# Substitutions in a minibinder against a bacterial L,D-TPase domain

The target is a bacterial L,D-TPase catalytic domain-containing protein.

Target sequence: MDALAYINNILNQDDIYAGQVLVIPPLDLVVPTPDPDKVVNKLILVVLDEQKVYVYGNGELLKEFVVSSGTSKHPTVTGTYQIYVKLEWTTMSGPGYYLENVPHTMYFFKGYGLHGTYWHNNFGTPMSHGCVNLSLPDAETLYDWAEVGTTVRIVQSRDDL

Starting minibinder: DHSSSSESKEEKRQRKQMKEMFKQMLKSFKKYREDQLENGELYGASSDSSSASASVELLLRFFYFFLKIIENMREMMNNYPRF

All the structures and binding outcomes here come from computation, and none has been measured.

## Mutant 1

We begin with R13Q + I70S + N72T + R82D. In the binder's first helix, Arg13 hydrogen-bonds to target Tyr98. In the second, Ile70 has no steady partner, while Asn72 meets target Tyr84 and Lys110. Arg82, in the tail loop, pairs backbones with target Gly111 and His129 through Cys131.

Predicted binding is far weaker, and no reliable pose emerges. Reversing the charge at such a connected tail position may contribute. We keep the starting design as our working design.

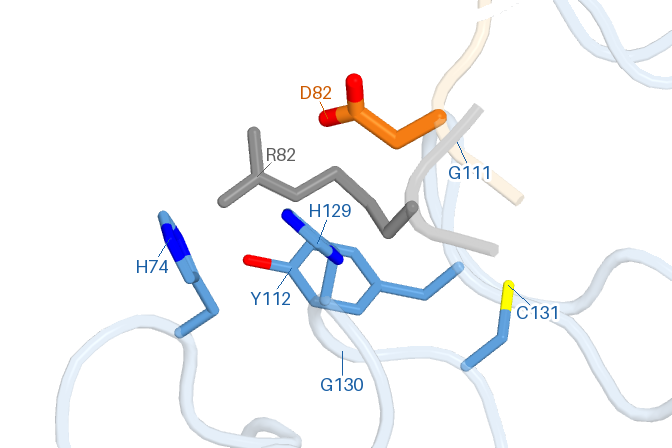
R82D near target Tyr112 and His129, with the mutant laid onto the earlier pose, the old side chain gray, the new one orange and target residues blue. Here and below, any dashes link polar atoms that lie close in one sampled model; the description keeps to bonds found in a majority of the models.

## Mutant 2

Next comes N72D + M76N + Y80P. Beyond Asn72, binder Met76 rests against target Tyr107, Lys110 and Gly111, and Tyr80 covers target Gly94 and Pro95.

The combination is predicted to be strongly deleterious, leaving the binder's placement uncertain. Asparagine offers less nonpolar surface than methionine, and proline restricts the tail's backbone; either could matter.

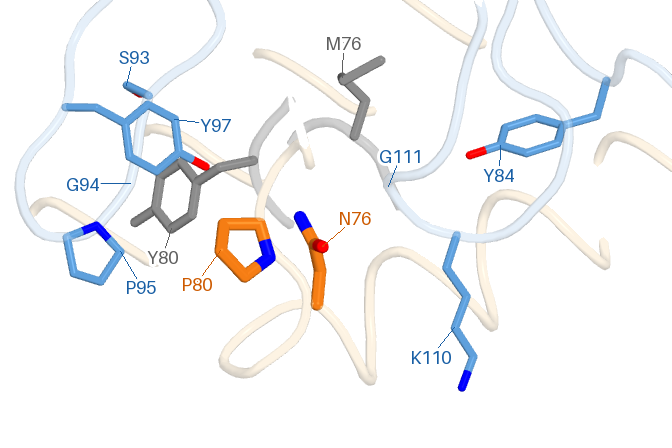
Y80P and M76N near target Gly94, Pro95 and Lys110.

## Mutant 3

In L67K + P81T + F83P, the binder's Leu67 only grazes target Ile10. Pro81 touches target Met92, Tyr97 and Tyr107, and the terminal Phe83 sits among target Tyr97, Leu99, Trp119 and His129.

This set is predicted to impair binding severely, with no dependable pose. A charge near nonpolar surface or a reshaped tail could be responsible, but we cannot separate them.

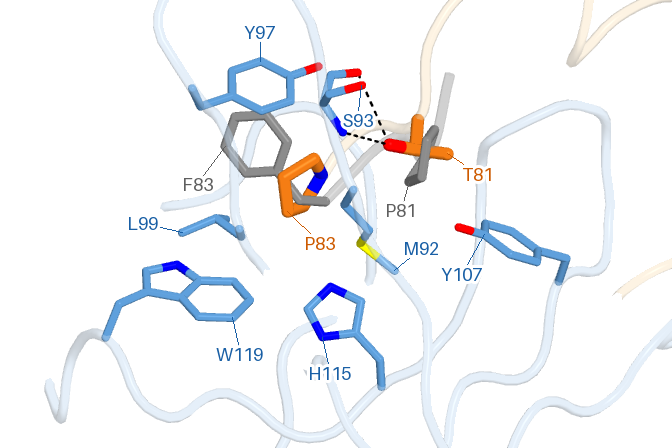
F83P and P81T near target Met92, Tyr97 and Trp119.

## Mutant 4

P81V + R82L + F83L changes the whole tip of the tail, which hydrogen-bonds through its backbone to target Tyr97, Gly111 and His129 through Cys131.

The modelled interaction gets much weaker and loses any well-defined pose. Hydrophobic side chains alone seem insufficient here, perhaps because those bonds need a particular tail shape.

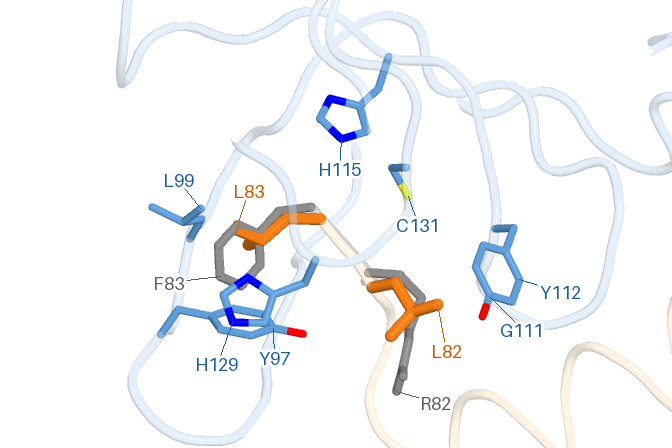
F83L and R82L near target Leu99, Tyr112 and His129.

## Mutant 5

Now take F66I + K68L + N72E + F83Y. Binder Phe66 has no lasting contact, Lys68 hydrogen-bonds to target Gln82, Asn72 bonds to the target's Lys110 backbone, and Phe83 lies beside target Trp119.

These substitutions are predicted to destabilize the complex greatly, and the pose is unresolved. Neither leucine nor glutamate normally donates a side-chain hydrogen bond, which is one possible cause. Our working design is still the original.

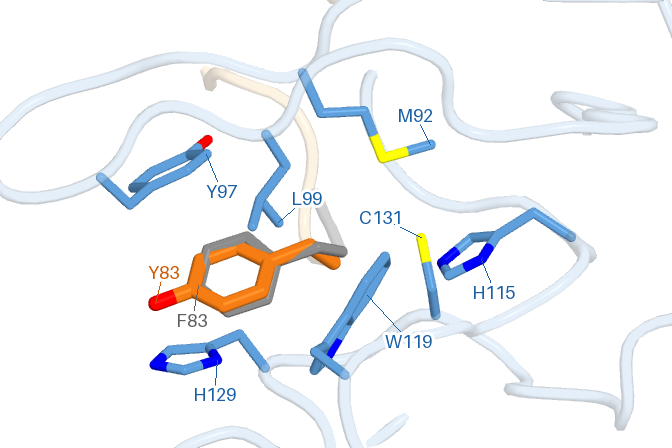
F83Y near target Tyr97, Leu99 and Trp119.

## Mutant 6

With Q17N + S28N + F66Y, we change binder Gln17, which brushes target Thr90; Ser28, which touches target Val148; and Phe66, which lacks a steady partner.

Predicted binding is far stronger, and this becomes the working design. The pose shifts. Asn17 skims target Thr91, Asn28 adds a hydrogen bond to the target's Lys86 backbone, and Tyr66 reaches target Ile10 and Leu11. Binder Lys30 gains a salt bridge to target Asp14, and Arg33 bonds to the target's Leu11 backbone. The benefit probably reflects this broader seating, though no substitution is isolated.

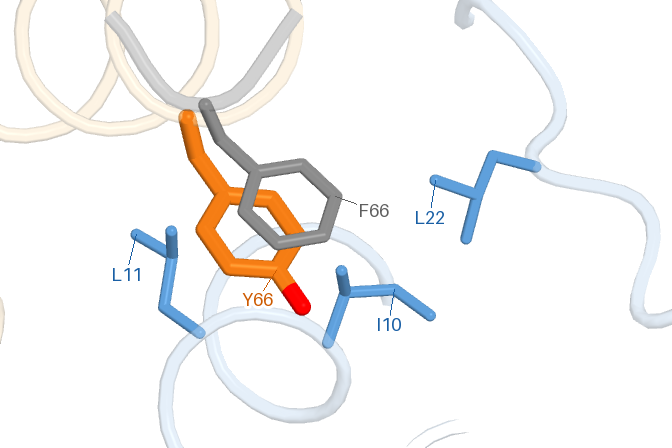
F66Y near target Ile10, Leu11 and Leu22, with the old binder laid onto the new pose.

## Mutant 7

On that background comes R13Q + R61E + Y66I. Binder Arg13 leans on target Tyr98, Arg61 has no regular contact, and Tyr66 lies against target Ile10 and Leu11.

The modelled interaction gets much weaker, so we set this mutant aside. Gln13 hydrogen-bonds to target Tyr98 and Glu61 stays unengaged, but Ile66 meets target Ile7 instead as the pose moves. Binder Asn28 and Arg33 lose their bonds to the target backbone, suggesting that the tyrosine helped hold the previous arrangement.

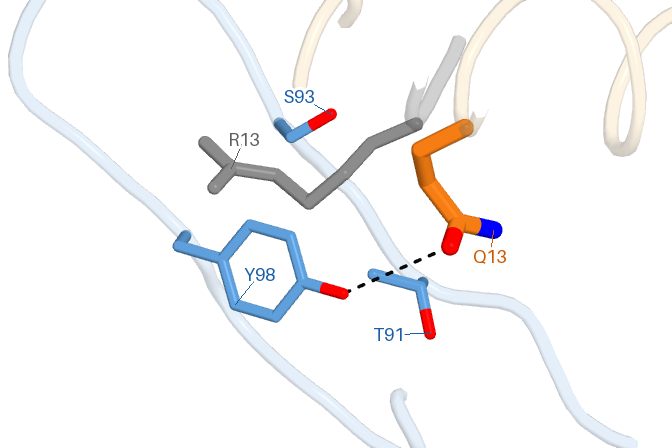
R13Q near target Thr91, Ser93 and Tyr98, with the old binder laid onto the new pose.

## Mutant 8

Consider R13H + K30R + Y80P + P81S. Binder Arg13 touches target Tyr98, Lys30 pairs with target Asp14, and Tyr80 and Pro81 lie along the target from Met92 to Tyr97.

The predicted effect is strongly deleterious, with no trustworthy pose. As in mutant 2, a proline at position 80 may distort the tail, although it again arrives with other changes.

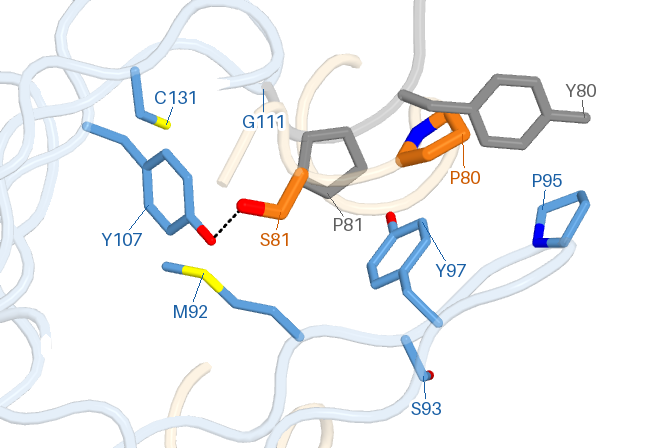
P81S and Y80P near target Met92, Pro95 and Tyr97.

## Mutant 9

We turn to Q14H + E41L + E75D + F83P. Binder Gln14 grazes target Ser93, Glu41 has no steady partner, Glu75 touches target Lys110, and Phe83 occupies the site around target Trp119.

This combination is predicted to improve binding and becomes the working design. His14, Leu41 and Asp75 behave much like their predecessors. Pro83 keeps the backbone pairing with target His129, bonds further to that residue and reaches target Met92. Binder Met25 also gains target Leu87 and Tyr107. A rigid ring may suit the tail's end, which suggests that mutant 3 suffered from the accompanying substitutions or their combination with proline.

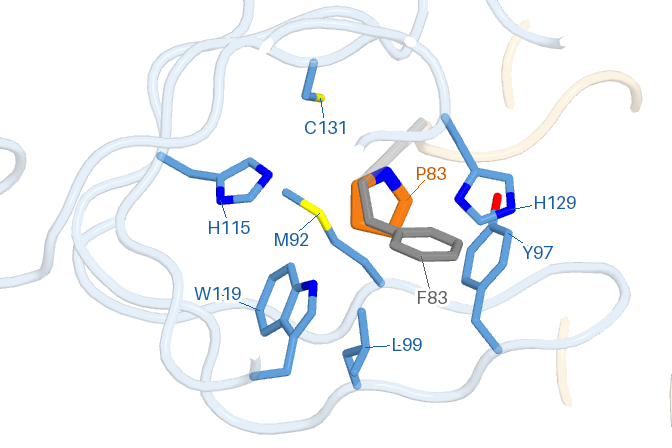
F83P near target Met92, Trp119 and His129.

## Mutant 10

F22L + M25E + F29W alters the first helix. Binder Phe22 rests on target Ile16, Tyr17 and Ala18; Met25 on target Val85, Leu87 and Tyr107; and Phe29 only lightly on target Leu11.

Predicted binding is far weaker, and the binder finds no convincing position. Placing glutamate's charge against a nonpolar patch is a plausible cost.

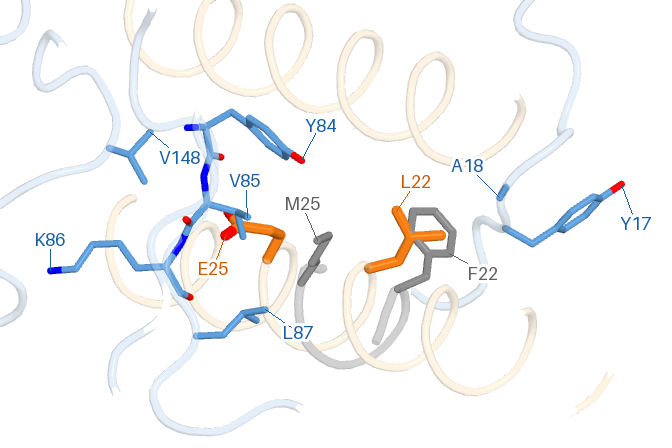
M25E and F22L near target Tyr17, Val85 and Leu87, with the mutant laid onto the earlier pose.

## Mutant 11

Next is N17Q + M25G + L60Y + Y80E. Binder Asn17 now contacts target Thr91 and Ser93, Met25 covers its nonpolar patch, Leu60 meets target Pro32, and Tyr80 lies over target Gly94 and Pro95.

Together they are predicted to impair binding sharply. Gln17 bonds to target Thr90 and Thr91, Tyr60 adds target Leu4, Ile7 and Val31, and Glu80 keeps its neighbours. Gly25, however, scarcely reaches target Val85. Losing methionine's bulk, along with glycine's poor helix propensity, may outweigh the gains.

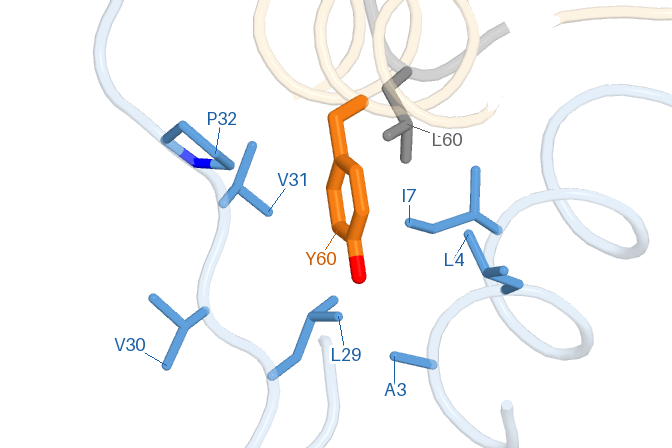
L60Y near target Leu4, Ile7, Val31 and Pro32.

## Mutant 12

In K30R + L60V + R82V, we replace the binder's salt bridge to target Asp14, its leucine against target Pro32, and an arginine now also hydrogen-bonded to target Tyr112.

The modelled interaction gets weaker. Arg30 and Val60 have no steady contacts, so preserving charge does not preserve the bridge. Val82 stays beside target Tyr112, His129 and Gly130 but loses the hydrogen bonds. Branching close to the backbone may hinder that pairing.

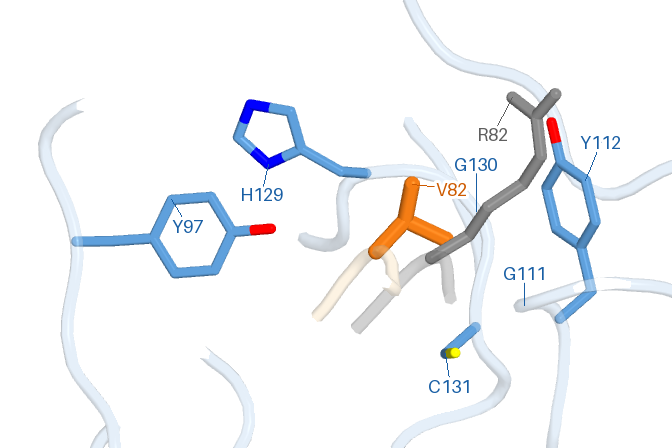
R82V near target Tyr112, His129 and Gly130.

## Mutant 13

Now we try N28Q + F65V + I69F. Binder Asn28 bonds to the target's Lys86 backbone; Phe65 spans target Gln82, Tyr84, Val148 and Gly149; and Ile69 touches target Val85.

The set is predicted to destabilize the complex. Gln28 remains in contact without the hydrogen bond, Val65 disengages, and Phe69 only brushes target Val21 and Tyr84. Valine is probably too small to cover the phenylalanine's patch.

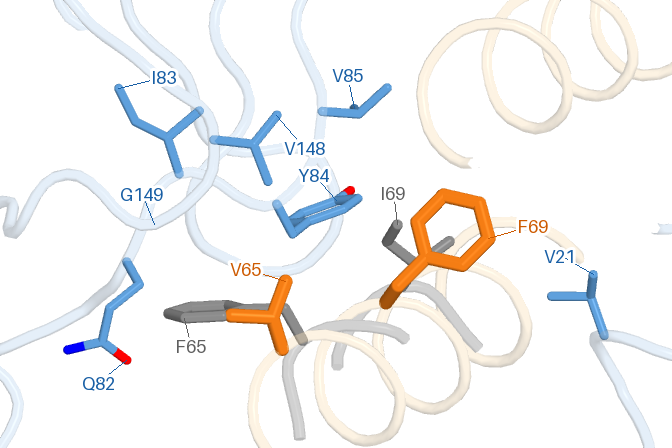
F65V and I69F near target Tyr84, Val85 and Val148.

## Mutant 14

For F22Y + Y32R + L60T + Y64T, binder Phe22 starts against target Ile16 through Ala18, Tyr32 against target Val148, and Leu60 and Tyr64 against target Pro32 through Pro34.

Predicted binding is much weaker. The pose shifts, and Tyr22 moves to target Ile7, Leu11 and Val21. Arg32 hardly reaches target Val148, and neither threonine holds a contact. Small polar side chains likely leave the proline-rich stretch uncovered.

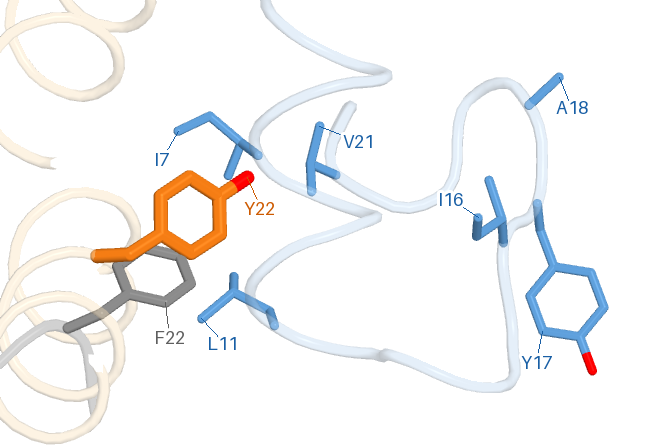
F22Y near target Ile7, Leu11, Ile16 and Val21.

## Mutant 15

Here we have L26I + L60R + F63W + P83Y. Binder Leu26 touches target Ile16, and Leu60 target Pro32. Phe63 sits among target Ile7, Ile10, Leu11 and Val31, and Pro83 beside target Trp119 and His129.

The combination is predicted to be neutral, and the working design stays. Ile26 loses its contact, Arg60 moves to target Leu29, and Trp63 trades target Val31 for Pro25. Tyr83 preserves the backbone pairing with target His129. These sites seem to tolerate bulky replacements, although gains and losses could cancel.

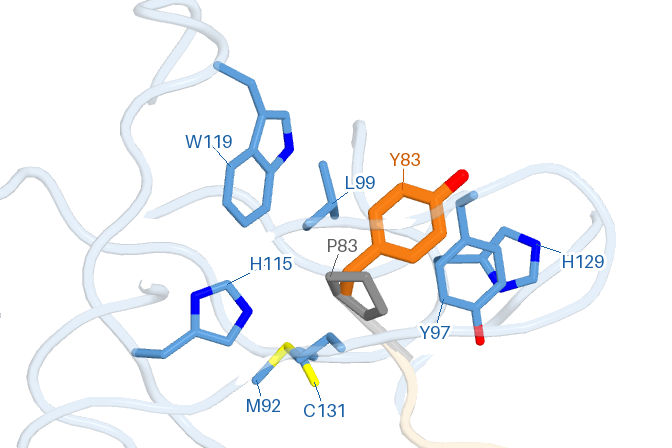
P83Y near target Tyr97, Trp119 and His129.

## Mutant 16

Q24E + N28H + F65L changes binder Gln24 and Asn28, which bond to the target backbone at Trp89 and Lys86, and Phe65, which spans the patch around target Tyr84.

This mutant is predicted to be strongly deleterious. Glu24 and His28 stay in contact but lose those bonds, while Leu65 retains only target Val148 and Gly149. The amides' hydrogen bonding and the aromatic ring's breadth probably both matter.

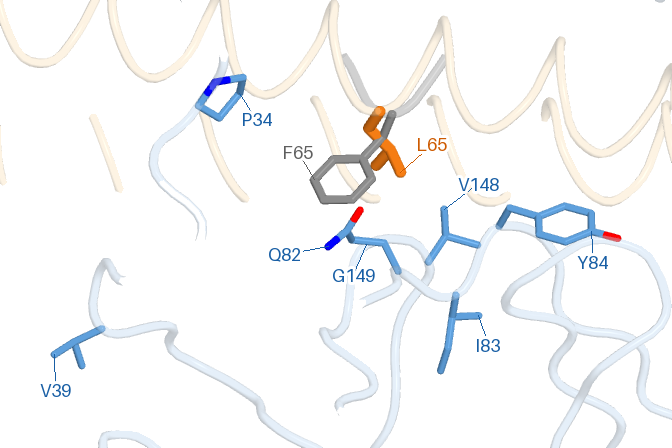
F65L near target Gln82, Tyr84, Val148 and Gly149.

## What this target asks of a binder

The best design overall is mutant 9, carrying Q14H + Q17N + S28N + E41L + F66Y + E75D + F83P. Its predicted binding is far stronger than that of the starting design.

Final sequence: DHSSSSESKEEKRHRKNMKEMFKQMLKNFKKYREDQLENGLLYGASSDSSSASASVELLLRFFYFYLKIIENMRDMMNNYPRP

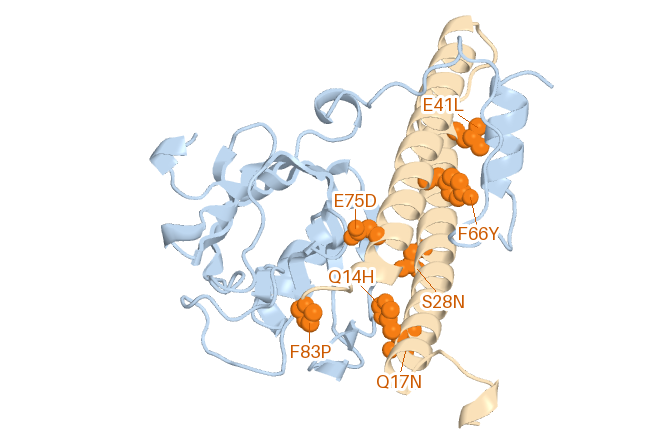
The final complex, with the target pale blue, the binder pale orange and side chains that differ from the start as orange spheres.

Because substitutions always come in groups, preferences at single positions are inferences. On the binder's first helix, the predictions favor Phe22 and Met25 against nonpolar surface, the amides Gln24 and Asn28 bonding to the target backbone, and Lys30 opposite target Asp14.

On the second helix, they favor large rings: phenylalanine or tryptophan at 63 and tyrosine at 66 against target Ile10 and Leu11, Tyr64 by target Pro34, and Phe65 across target Tyr84 and Val148. Asn72 and Met76 appear worth keeping beside target Lys110.

In the tail, they favor Pro81, Arg82 and a ring at 83, whether proline or aromatic, preserving the backbone pairing with target His129 through Cys131.

The predictions argue against charge or glycine at binder position 25, small residues at 60, 64 and 65, proline at 80, and any change that gives up hydrogen bonds to the target's backbone.